# Design review: a minibinder for Cx9C motif-containing protein 4

The starting design is a helical minibinder of 93 residues, set against mitochondrial Cx9C motif-containing protein 4 from Hypocreales. All structures and outcomes here are computed predictions, with no binding measurements behind them.

Target sequence: MTDQAQSPPKNDVDAKPACHPRACAIQDCLTRNNYNEAKCQDAVKALYECCNAFYERYGDDASTPSCPKPSLLRLKMKQQSEGR

Starting design: NLIMKEVEKLLKLFEKEREKLEKKAEKAEKGDEELMDKFMNLIVALNALVAWIFDLREEAKEKGEKDEEEFYEKAMERALKIFEKVEELAKKN

Backbone model:
Amino acid sequence: MTDQAQSPPKNDVDAKPACHPRACAIQDCLTRNNYNEAKCQDAVKALYECCNAFYERYGDDASTPSCPKPSLLRLKMKQQSEGR
Amino acid sequence: NLIMKEVEKLLKLFEKEREKLEKKAEKAEKGDEELMDKFMNLIVALNALVAWIFDLREEAKEKGEKDEEEFYEKAMERALKIFEKVEELAKKN
């Protein structure tokens, strides 16, 4: 099995703090849209992809203020990808 | 400072929302999906706010604005405290 589609965003995981640019993009979007998250789902998805790559690289015991905890992250990503 | 006022407004808003969700969690049955979605939305908003405060603190530090730097440092502590509580509530759900 090849996993060519699982290339993580390299620069964002290496940011200080990790994934910070993706969190900033969400803040910009939320501010413009009166905190209506539904209008910012592309930016939220990009954050979750970065956070997933962060935890894959550093382990579930790592942390960054930009990311939810791994169990919550995985629940939300599964919800978005499967619809249930 | 208008930016400082906006940060304070958002912190108050998110603290109120955390309180509302905590009360709903006290009476909700475990595994309430609608409540979980609300926790995750708040977690995302808090992640975004922390990132913005981080940038504002770094900008204040670079400019030598020590009163602003201290304000944003305390604001970040408040935001992270709310974030941790919301994550605790979400895990119990």

The binder's second helix supplies most of the interface, running from Met36 and Met40, near target Leu75 and Leu72, to Phe54 and Asp55 at target His20. Its first helix rests on target Tyr35, and its third meets target Lys69 and Leu72. Each variant is made from the working design, the best so far, and a mutation carries forward only where stated.

## The target helix around Ala23 and Gln27

With alanine 51 changed to phenylalanine, the binder is predicted to hold the target far less avidly. Binder Ala51 fits its methyl group against target Ala23 and Cys24, whereas the variant has no reliable placement. There is probably too little room between the helices for a ring.

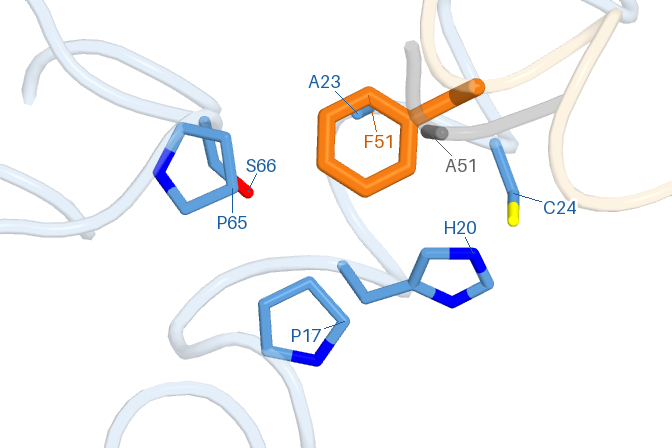
Alanine 51 to phenylalanine near target Ala23 and Cys24, with the old side chain gray, the new one orange and target residues blue. Dashes in these pictures mark polar contacts in a single prediction; the text counts only contacts that most of the models share.

Mutate alanine 48 to histidine and what you get is a steep decline in predicted binding. Binder Ala48 lies against target Ile26 and Gln27, a turn from Ala51. The variant's position is uncertain, but a bulky, polar imidazole would plausibly push the helices apart.

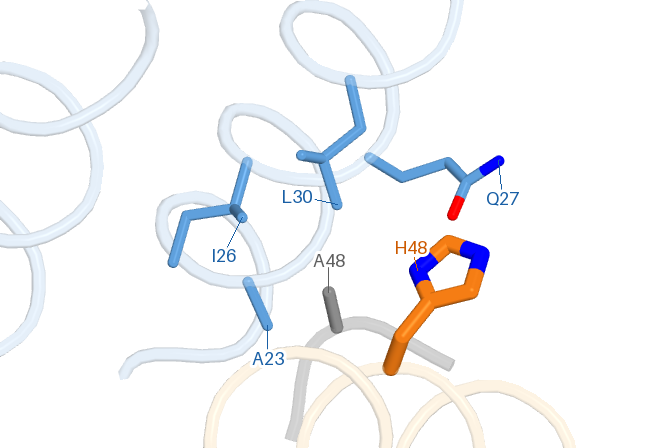
Alanine 48 to histidine, with target Ile26 and Gln27.

In comparison to the working design, the binder carrying leucine 49 to arginine shows a loss of computed affinity. Binder Leu49 only grazes target Gln27, and the arginine variant has no dependable pose, so the contacts leave this loss unexplained.

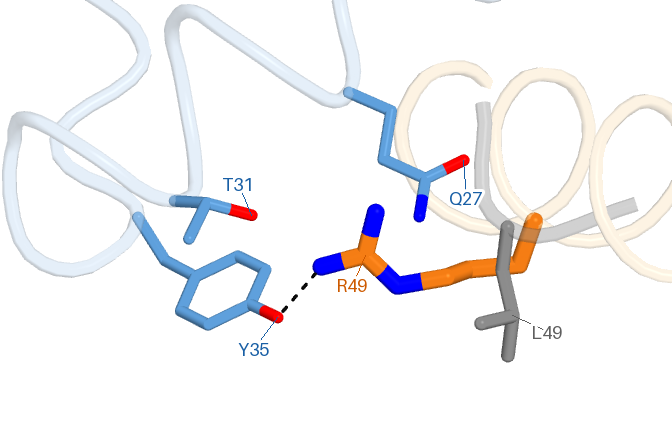
Leucine 49 to arginine, near target Gln27 and Tyr35.

## The flanks at target Lys69 and Tyr35

With glutamate 87 changed to lysine, the binder is expected to bind much less avidly. Binder Glu87 hydrogen bonds to the backbone of target Lys69 and lies against that residue and Leu72. The variant cannot be placed with confidence. Lysine cannot accept a hydrogen bond, and its charge may repel target Lys69.

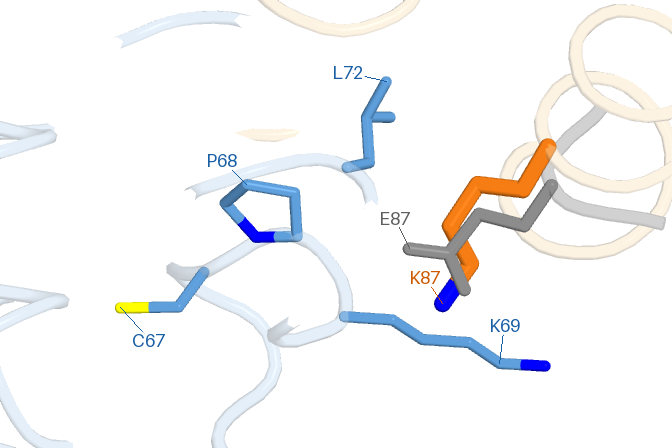
Glutamate 87 to lysine, beside target Lys69 and Leu72.

Change glutamate 87 to isoleucine and the result is a large drop in modelled binding. No clear complex emerges. Isoleucine could in principle pack against target Leu72, but its side chain cannot replace the hydrogen bond to the loop.

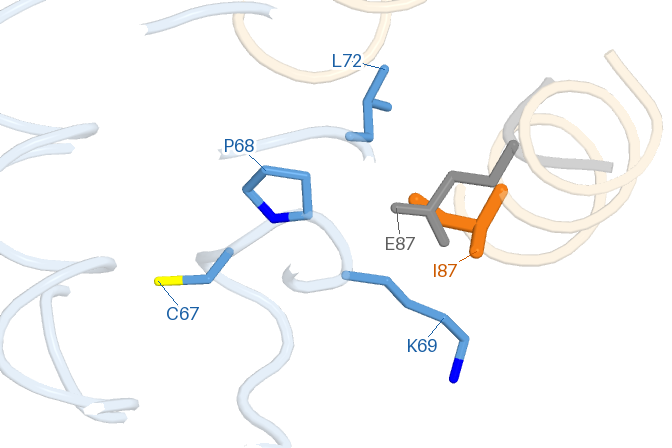
Glutamate 87 to isoleucine, with target Pro68, Lys69 and Leu72.

Relative to the working design, the leucine 10 to glutamine variant shows lower predicted affinity. Binder Leu10, on the first helix, leans on target Tyr35, while the variant's contacts are unresolved. A polar amide is probably a poorer cover for that aromatic ring.

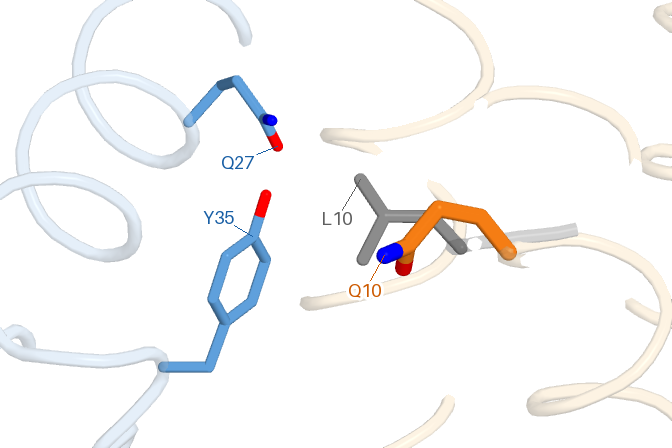
Leucine 10 to glutamine, near target Tyr35.

With glutamate 87 mutated to tyrosine, the prediction is for far weaker binding. The variant settles into no convincing arrangement. Tyrosine can hydrogen bond, but its rigid ring seems unlikely to put the hydroxyl where the carboxylate meets the backbone of target Lys69.

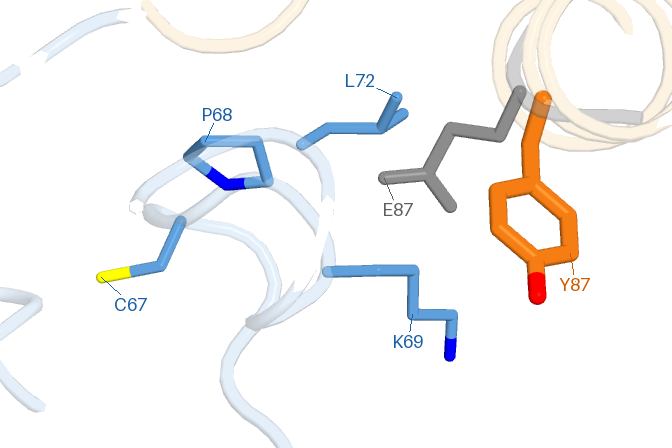
Glutamate 87 to tyrosine, laid onto the working design's pose beside target Lys69 and Leu72.

## Along the target loop from Pro65 to Lys69

Introduce the mutation isoleucine 43 to glutamate and computed binding declines. Binder Ile43, on the second helix, brushes target Pro68 and Leu72. The variant's placement is unreliable, though a charge beside these nonpolar residues would probably lose water without finding a partner.

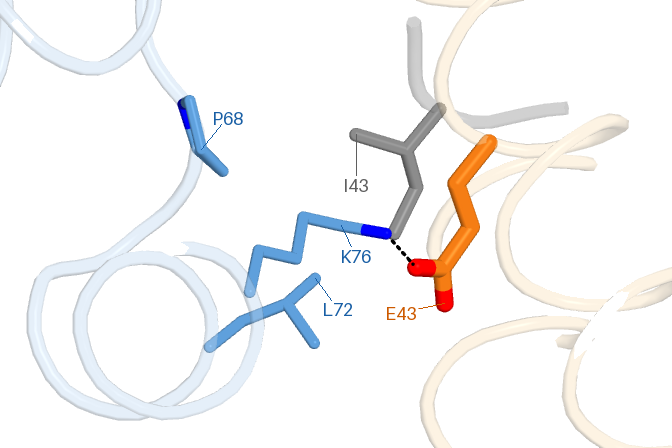
Isoleucine 43 to glutamate, with target Pro68 and Leu72.

Compared with the working design, the binder carrying asparagine 47 to alanine shows a gain in predicted affinity. Binder Asn47, midway along the second helix, hydrogen bonds to the backbone of target Pro65 and touches Ser66. Alanine keeps only the Ser66 contact, and binder Met36 parts from target Leu75. Lost contacts do not explain a gain; perhaps alanine fits more easily or steadies the helix. Ala47 joins the working design.

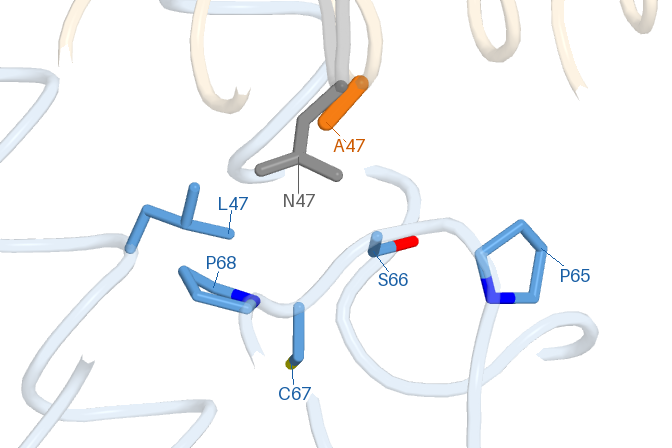
Asparagine 47 to alanine, beside target Pro65 and Ser66.

With isoleucine 43 changed to lysine, the binder is modelled as binding far less avidly. In the working design, Ile43 now sits against target Pro68; the variant has no trustworthy pose. Both charges fare poorly here, suggesting a preference for a nonpolar side chain.

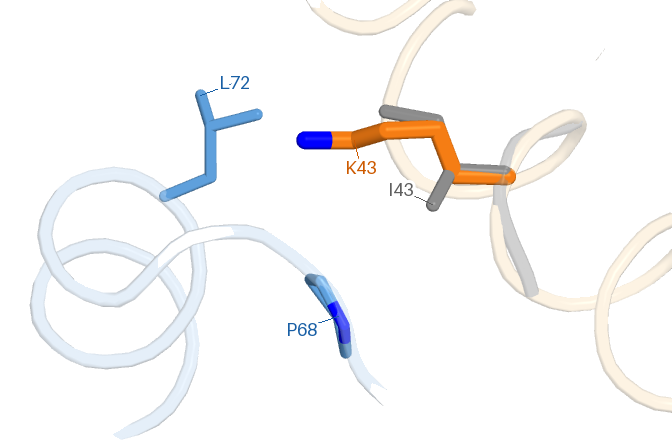
Isoleucine 43 to lysine, overlaid on the working design's pose near target Pro68 and Leu72.

Shorten glutamate 87 to aspartate and you get a sharp fall in predicted binding. Binder Asp87 still touches target Lys69 but loses the hydrogen bond to its backbone. Since the charge is unchanged, the reach of glutamate's extra methylene appears to be what matters.

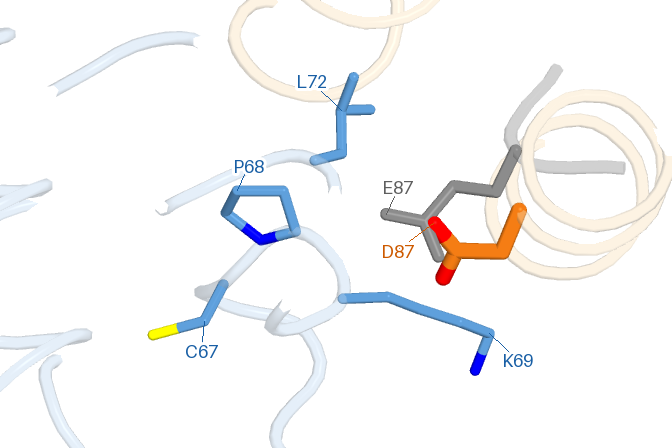
Glutamate 87 to aspartate, with target Pro68 and Lys69.

## The target helices and the loop between them

Against the working design, the alanine 51 to threonine variant shows a large loss of computed affinity. The close fit at target Ala23 and Cys24 gives way to an uncertain complex. Even a modest branched side chain may be too big, and threonine also suits helices less well.

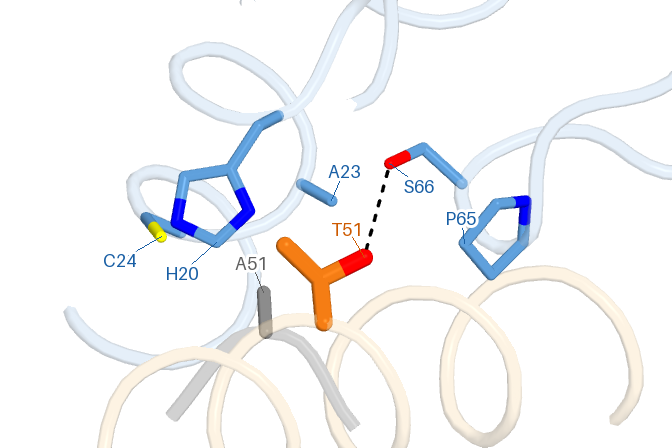
Alanine 51 to threonine, facing target Ala23 and Cys24.

With glutamate 87 changed to threonine, much weaker binding is expected. The variant's contacts cannot be read reliably, but threonine is probably too short to reach the backbone of target Lys69, consistent with the aspartate result.

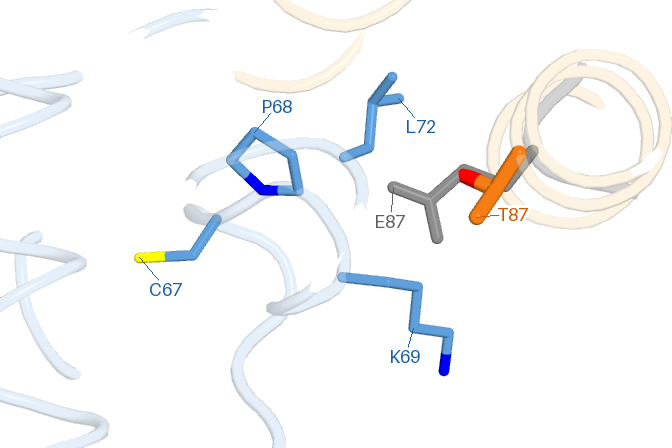
Glutamate 87 to threonine, near target Lys69 and Leu72.

Mutate methionine 40 to aspartate and what follows is a major decline in modelled binding. Binder Met40, on the second helix, extends among target Tyr48, Pro68, Leu72 and Lys76. The variant finds no definite seat, probably because a short, charged side chain cannot fill this largely nonpolar patch.

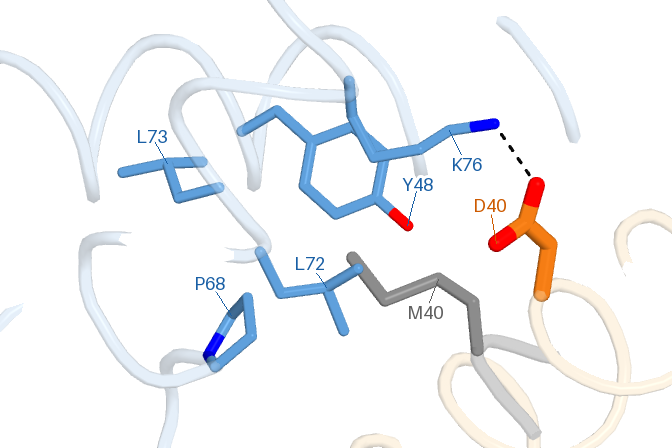
Methionine 40 to aspartate, among target Tyr48, Pro68, Leu72 and Lys76.

## The binder's third helix

In comparison to the working design, the binder carrying lysine 91 to glutamate shows a large gain in predicted affinity. Binder Lys91 has no lasting target contact, whereas Glu91 forms a salt bridge with target Lys69, hydrogen bonds to Ser71 and rests against Leu72. Binder Met36 also regains target Leu75. Reversing the charge plausibly turns repulsion into attraction, and Glu91 carries forward.

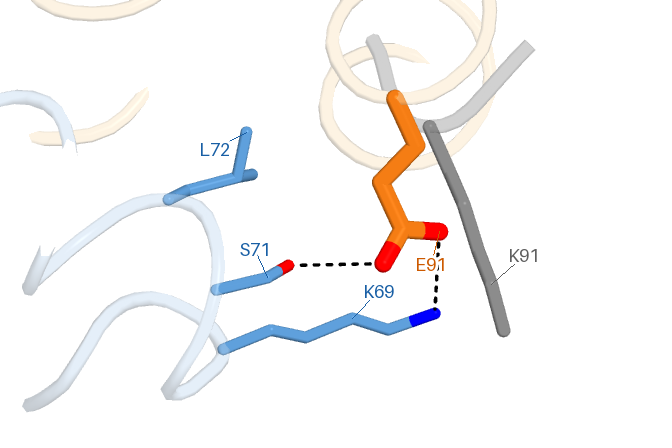
Lysine 91 to glutamate, with target Lys69, Ser71 and Leu72.

With phenylalanine 83 changed to lysine, the binder may well bind more avidly, according to the prediction. Binder Phe83 only skims target Pro65, Cys67 and Pro68, while Lys83 hydrogen bonds to the Cys67 backbone. Binder Met40 picks up contact with target Tyr48, as does binder Leu80 with target Pro65. A flexible donor seems to suit the loop's backbone better than a ring does. Lys83 is kept.

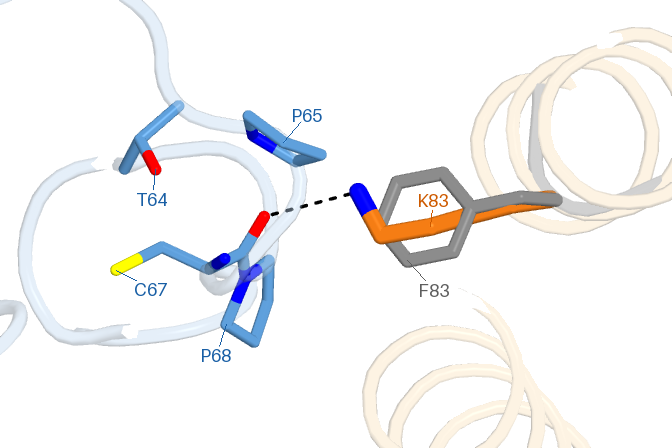
Phenylalanine 83 to lysine, beside target Pro65, Cys67 and Pro68.

Trim leucine 80 to valine and you get essentially no shift in computed binding. Binder Val80 loses leucine's contact with target Pro65, but binder Val50 now meets that proline, which may compensate. The working design retains Leu80.

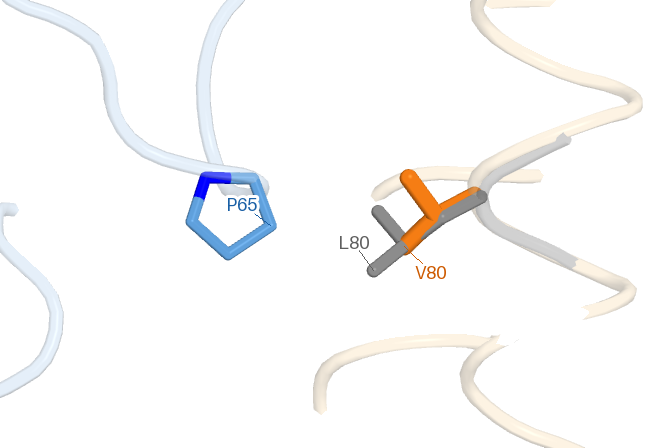
Leucine 80 to valine, near target Pro65.

## The edge at target Pro17 and His20

Next to the working design, the phenylalanine 54 to glutamate variant shows about the same predicted affinity. Both binder side chains lie against target Pro17 and His20, and glutamate adds a hydrogen bond to His20. The cost of taking a carboxylate partly out of water may offset that bond. Phe54 stays.

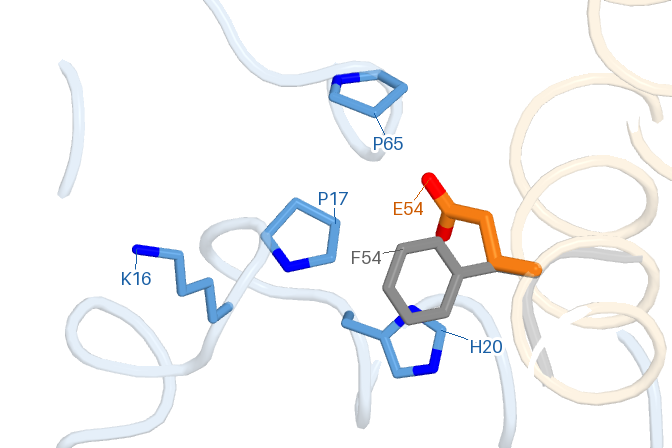
Phenylalanine 54 to glutamate, with target Pro17 and His20.

With alanine 51 changed to arginine, the binder is predicted to bind far less avidly. Binder Arg51 keeps target Ala23, loses Cys24, and reaches Pro17 and His20, hydrogen bonding to the latter. Meanwhile binder Phe54 leaves target His20, and hydrogen bonds disappear between the binder's Leu49 backbone and target Gln27, and between binder Glu91 and target Ser71. Making room for a large residue apparently disturbs the wider interface.

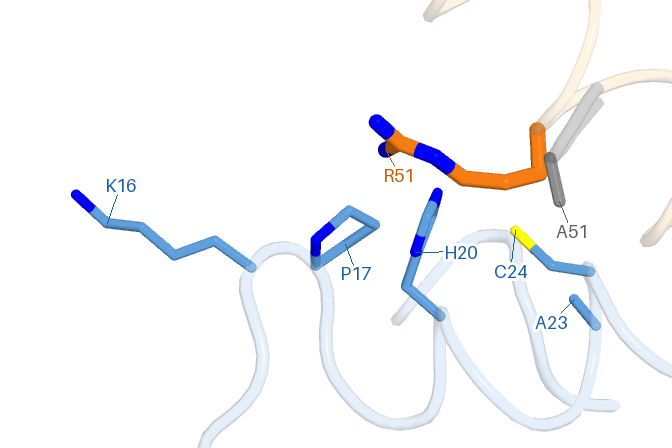
Alanine 51 to arginine, among target Pro17, His20, Ala23 and Cys24.

## The whole interface

The best design combines asparagine 47 to alanine, phenylalanine 83 to lysine and lysine 91 to glutamate. Its predicted binding is far better than the starting design's, and its interface is modelled with confidence.

Final design: NLIMKEVEKLLKLFEKEREKLEKKAEKAEKGDEELMDKFMNLIVALAALVAWIFDLREEAKEKGEKDEEEFYEKAMERALKIKEKVEELAEKN

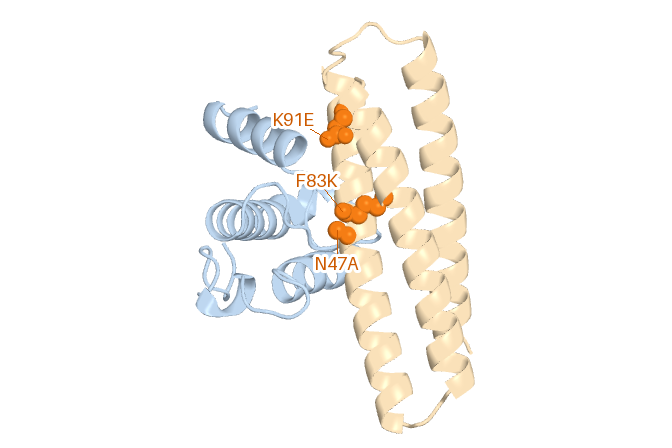
The final complex, with the target pale blue, the binder pale orange and side chains that differ from the start as orange spheres.

The predictions favor a second helix that lies close to the target, with alanine at binder positions 47, 48 and 51. Around these they favor nonpolar packing: binder Met40 between target Tyr48 and Leu72, binder Ile43 on target Pro68, and binder Leu10 on target Tyr35. In the final model, binder Glu33 and Asp37 also form salt bridges with target Arg84 and Lys76 respectively, though no variant tests them.

On the third helix, the predictions favor long polar side chains: Lys83 for the backbone of target Cys67, Glu87 for the backbone of target Lys69, and Glu91 for target Ser71 and Leu72. The salt bridge from binder Glu91 is absent from the final model, so its value may go beyond charge. Binder positions 54 and 80 each tolerate the substitution tried. The changes to avoid, on these predictions, are added bulk at 48 or 51, aspartate at 40, charge at 43, glutamine at 10, arginine at 49, and replacement of Glu87, even by aspartate.